Design review of a minibinder against UPF0303 protein BK127_23995

The target was the UPF0303 protein BK127_23995 from the Terrabacteria group, or possibly one domain of it.

Target sequence: MEDCTALLEQLLQEEQELQFKTFTNQMAFEIGCRIVAKAASEHKSILVDITKNGQSIFHCAMEGKTLNNAQWVKRKSNVVNQFGRSSYYMSVLLKSKQITMREWGFVDPNEYAAVGGSFPIIIEGVGVVGSVTVSGLPQEQDHQLVTSVLKEFVNTAK

The site spanned several helices and their neighboring loops, with a mixture of charged, polar and hydrophobic side chains. The binder, 63 residues long, met it mainly through a long loop and its second helix.

Starting design: MSKELIEEVKEKLKENGLDIVNLIDPDNEDMKEELIIELENLAMDMDEETKEKIYKLIKIMEQ

Predicted starting complex, target first:
Amino acid sequence: MEDCTALLEQLLQEEQELQFKTFTNQMAFEIGCRIVAKAASEHKSILVDITKNGQSIFHCAMEGKTLNNAQWVKRKSNVVNQFGRSSYYMSVLLKSKQITMREWGFVDPNEYAAVGGSFPIIIEGVGVVGSVTVSGLPQEQDHQLVTSVLKEFVNTAK
Amino acid sequence: MSKELIEEVKEKLKENGLDIVNLIDPDNEDMKEELIIELENLAMDMDEETKEKIYKLIKIMEQ
């Protein structure tokens, strides 16, 4: 059996470290553009969406991405909004406990996908106010694309 | 290969109120892992017969 404890701890640590004092629409634009640029530099095609307070404030479908990818993005983002954890954290947690999202959170599987690629926008002292979501890659890569860019933004002051 | 299995799985999911069956496209290489993870999650909500069919489909997709 695969040990998920270390990965779950790592994912929670990411949520504690990748927090903002403020999160503006201009920041969302910059983060979104950097995610797209990073994907393009690696010859990858993704759909990225950044939503704050229920409003999509950045949305980009690179070539080849379709309404199918947009549906995955919405369902991954709903996990973040409902549970306050990254969708990758929830994917690993539910698998490790062998329970469903319906059992865990009493939510409709049509509207929620516990699949990596969505990360909460966390404001210190406030909590989760939105999500940064990617679809189009394997779940770990979707997640790491998001978190690696967020880390660049948060850690530049060091 | 498993067009019959794919349709059986889709029908079982529809019977359980899942209207996202159009997302189940095993030939979509870009979304393959996301679909496998989703199918694993959905299988846990299903009866044993449906669960077995879903796991057979996942095995084929992982080849």

Every effect described here came from how a structure prediction model rated the interface, so structures and outcomes alike were computed, not measured. Each candidate was made from and compared with the best design so far, called the template. Residues named below with numbers up to 63 are the binder's, and all higher numbers are the target's.

1. E38M replaced a glutamate in the binder's second helix that lay against target W72 and formed a salt bridge with R75. The candidate ranked about level with the template and was not kept. Methionine preserved the W72 contact, which suggested that the salt bridge was dispensable, although nearby packing also shifted.

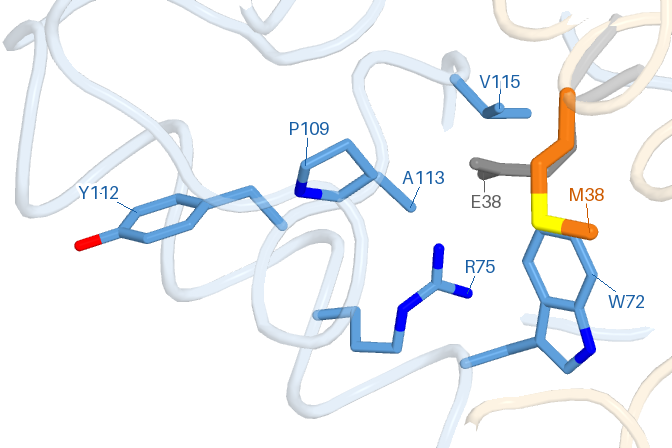
E38M near target W72, R75 and P109, with the old side chain in gray, the new one in orange and target residues in blue. Dashes in these pictures mark polar contacts in a single prediction; the text goes by what most predictions agree on, which may be fewer bonds.

2. I20G removed a binder loop side chain that rested on target N110. This edit was expected to hurt, and the binder could no longer be placed reliably. Glycine probably both gave up packing and made the loop more flexible.

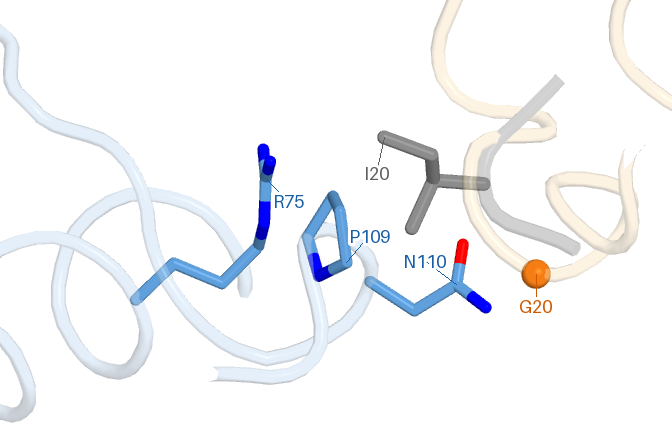
I20G with target R75, P109 and N110.

3. E33D and D45E changed the lengths of two acids in the second helix. E33 had touched target P138 and hydrogen-bonded to the Q139 backbone, while D45 had bonded to T100, close to the like-charged E103. Predicted affinity was essentially unchanged, and the template stayed. D33 kept only the P138 contact, whereas E45 held T100 and added a salt bridge with R102, so a loss and a gain may have cancelled.

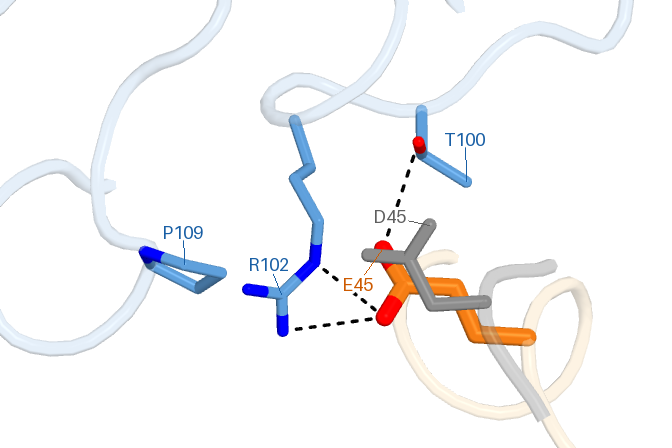
D45E beside target T100, R102 and P109.

4. D19T altered a loop residue that leaned on target N110 and bonded to it through the backbone. It was expected neither to help nor to hurt, and was dropped. Threonine retained the backbone bond and added another hydrogen bond to N110, suggesting that the main chain mattered more here than the side chain.

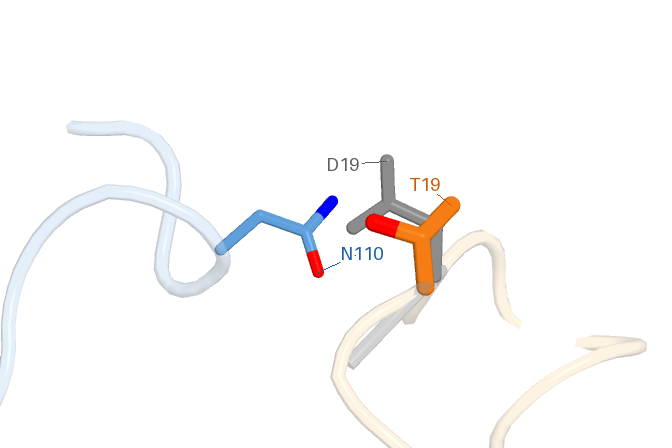
D19T next to target N110.

5. L18F and M31Q edited two loop residues that had rested on target P109 and W72, respectively. The pair was expected to enhance affinity and entered the template. F18 reached both P109 and N110, and Q31 hydrogen-bonded to W72. Aromatic rings often sit well on proline, and an amide can accept a bond from tryptophan, so either edit could have been responsible.

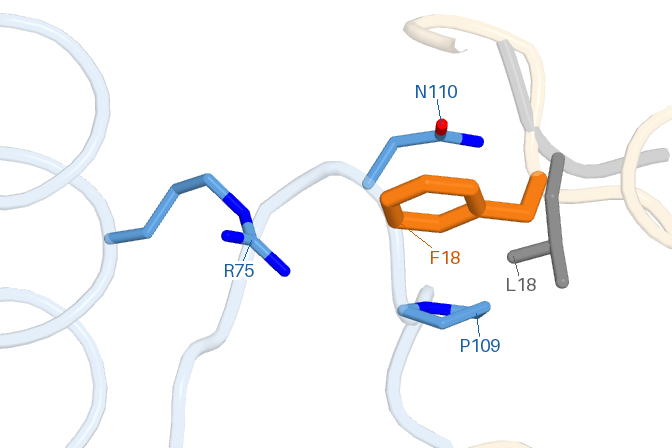
L18F with target R75, P109 and N110.

6. E34I and I37M changed neighboring turns of the second helix. E34 had nestled against target W72 and V115, paired with K76, and hydrogen-bonded to S135 and the G136 backbone, close to the acidic D142. I37 had touched V115 and Q139. The candidate ranked far worse and yielded no dependable binding arrangement. Isoleucine could not supply the glutamate's polar bonds, a likely cause, though I37M may have contributed.

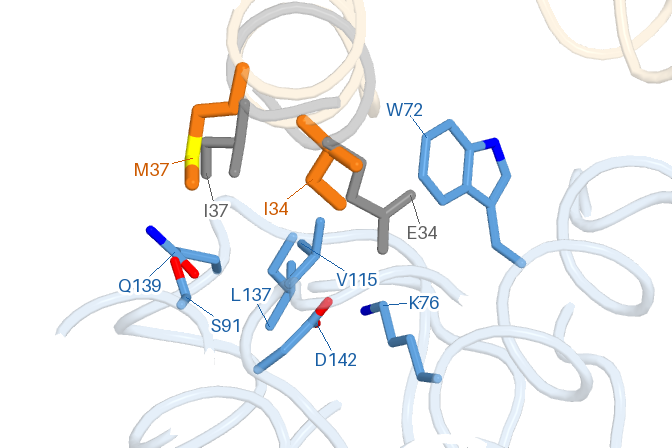
E34I and I37M among target W72, K76, V115, Q139 and D142.

7. L23M replaced a loop leucine lying across target N68, Q71, W72 and R75, and E38K reversed the charge beside W72 and R75. A large drop in affinity was predicted, and the binder's position became uncertain. Since neutral methionine had been tolerated at position 38, repulsion between lysine and R75 was more plausible than mere loss of the salt bridge. The effect of L23M was not isolated.

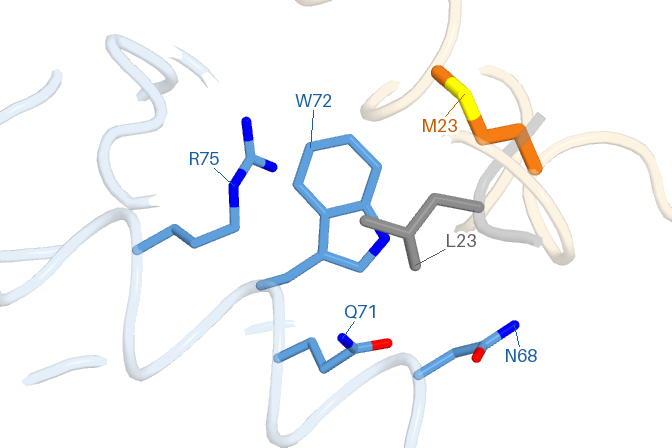
L23M laid onto the template's pose, with target N68, Q71, W72 and R75.

8. M44I and D45F lay late in the second helix, where M44 had contacted target Q98, I99 and T100, and D45 had touched T100 and paired with R102. Together they were expected to reduce affinity. Both new side chains met L94, and F45 also reached M101 and W104, while binder N16 and G17 lost backbone bonds to R102 and N110. The new hydrophobic packing may have drawn the binder away from those polar contacts.

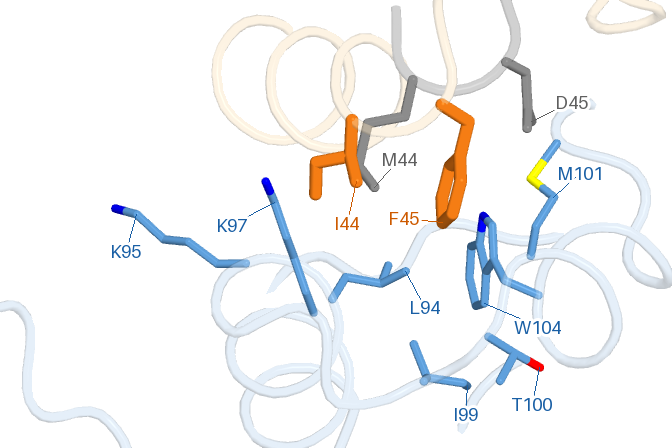
M44I and D45F with target L94, I99, T100, M101 and W104.

9. M44L alone replaced the methionine lying along target Q98, I99 and T100. The ranking hardly moved, so the template kept methionine. Leucine touched the same residues, apparently serving as an equivalent hydrophobic group.

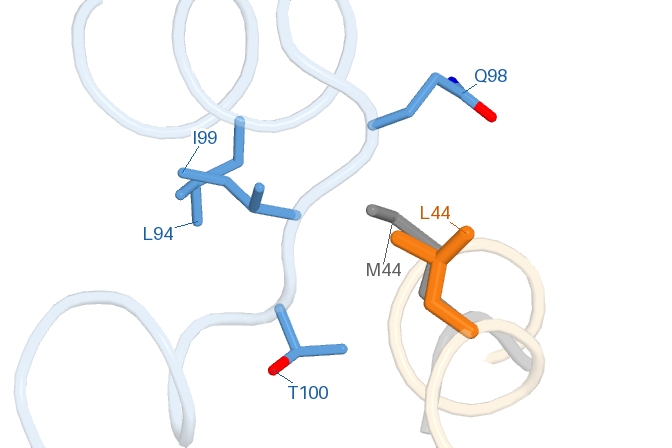
M44L near target L94, Q98, I99 and T100.

10. E34R put arginine in place of the helix glutamate that engaged target K76, S135 and G136. It was expected to hurt greatly, and no trustworthy pose emerged. A longer, positive side chain probably fitted poorly beside K76, despite the nearby D142. Along with candidate 6, this pointed to a need for the glutamate's polar network.

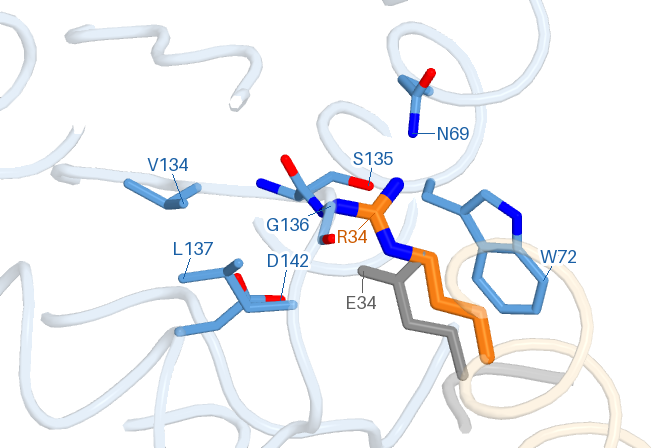
E34R laid onto the template's pose, with target W72, S135, G136 and D142.

11. G17S changed a loop glycine whose backbone bonded to target N110, and L35Y enlarged a second-helix residue that only grazed W72. This candidate ranked worse. S17 kept its bond and Y35 settled against W72, but other contacts rearranged, with binder N16 losing its bond to R102 and L23 gaining one to N68. Either tyrosine's bulk or the loss of glycine's backbone freedom could have strained the fit.

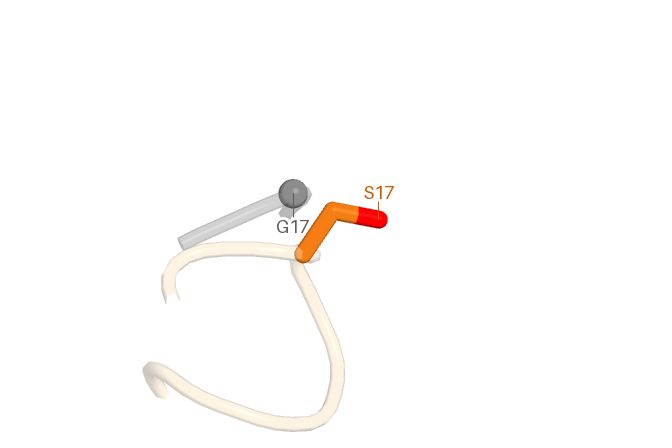
G17S, with no target residue close enough to be drawn.

12. L35I made a smaller change to the same leucine at the edge of target W72. The edit was expected to help and was carried forward. Isoleucine still scarcely reached W72, so its own contacts did not explain the gain. Binder Q31, however, now packed against N69 and W72 and hydrogen-bonded to N69, hinting at an indirect effect on the loop.

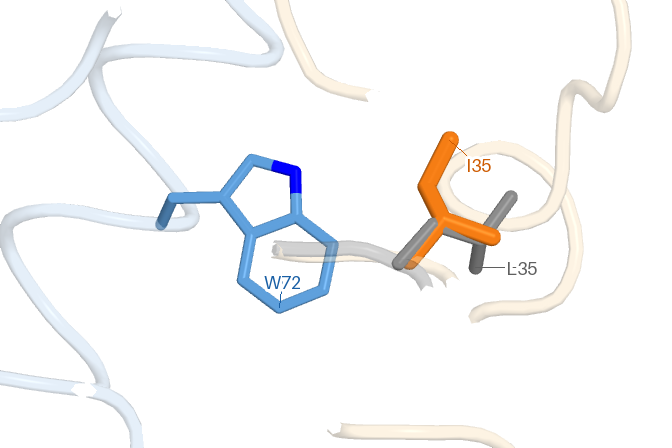
L35I beside target W72.

13. D30T removed a loop aspartate that formed a salt bridge with target K65. Affinity was expected to fall. Threonine still touched K65 but could not complement its charge, the likeliest reason for the decline.

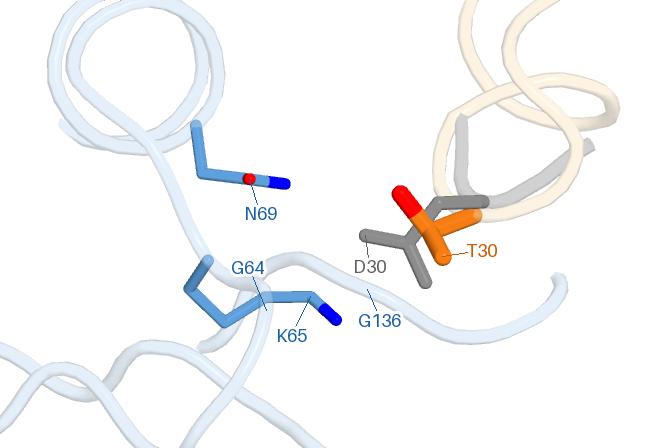
D30T near target K65, N69 and G136.

14. E33D and M44L were combined in the second helix, where E33 had contacted target P138 and the Q139 backbone, and M44 had touched Q98 and I99. The candidate ranked better and became the template. D33 kept both contacts and L44 extended to T100, while binder D30 gained a bond to N69 and E40 lost its salt bridge with K95. Both edits had appeared in neutral candidates, so the benefit may have depended on their pairing or on the updated template.

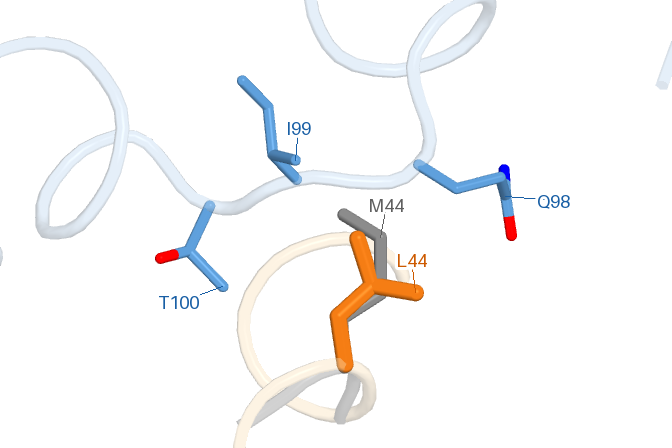
M44L with target Q98, I99 and T100.

15. N16L altered a first-helix residue whose backbone bonded to target R102, and D33F replaced the aspartate at P138 and Q139. The pair was expected to reduce affinity sharply. L16 kept its backbone bond, while F33 lay on L137 and P138 without bonding to Q139. That target loop may have needed a polar partner, but the two edits could not be separated.

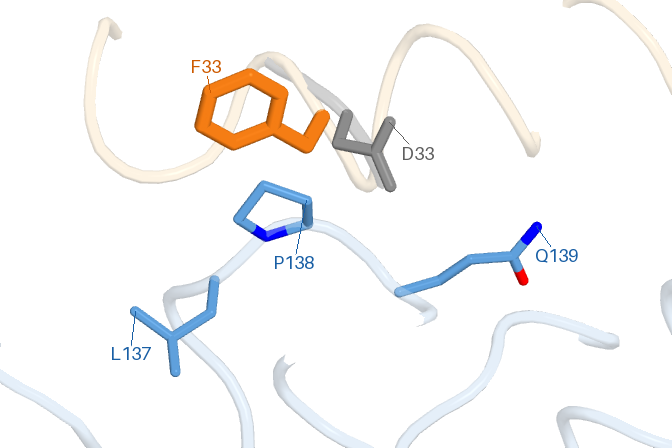
D33F beside target L137, P138 and Q139.

16. N16E and I20D introduced two acids. N16 had made the backbone bond to target R102, and I20 had rested on R75 and N110, with a backbone bond to the latter. The result ranked far worse. Both backbone bonds survived, but the packing at position 20 vanished and binder N22 lost its bonds to N68 and Q71. As with I20G, losing the hydrophobic side chain probably unsettled the loop, though N16E may have shared the blame.

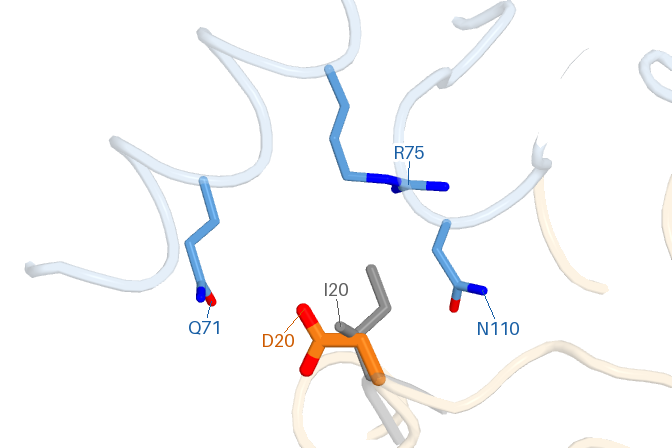
I20D with target Q71, R75 and N110.

Candidate 14 was the best design overall, carrying L18F, M31Q, E33D, L35I and M44L. It ranked far better than the starting design, and its interface was predicted with confidence.

Final design: MSKELIEEVKEKLKENGFDIVNLIDPDNEDQKDEIIIELENLALDMDEETKEKIYKLIKIMEQ

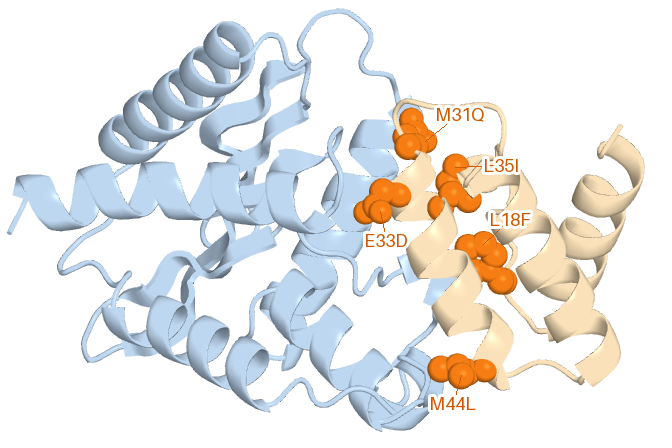
The final complex, with the target in pale blue, the binder in pale orange and side chains that differ from the start as orange spheres.

The predictions favored a binder that met the target's lysines with acids: E34 at K76 and S135, and D30 at K65. In the binder loop they favored hydrophobic I20 against R75 and N110, amid backbone bonds to N110, with L23 retained beside W72. The preferred design also placed an aromatic ring at 18 on P109, an amide at 31 by N69 and W72, a short acid at 33 by Q139 and leucine at 44 along Q98 to T100, although these gains came in pairs. Isoleucine at 35 was favored on its own, while 19 tolerated threonine and 38 methionine. The clearest things to avoid were arginine at 34, glycine at 20 and loss of the charge at 30. Paired edits also cautioned against a hydrophobic residue at 34, a positive charge at 38, an acid at 20 and aromatic side chains at 33, 35 or 45.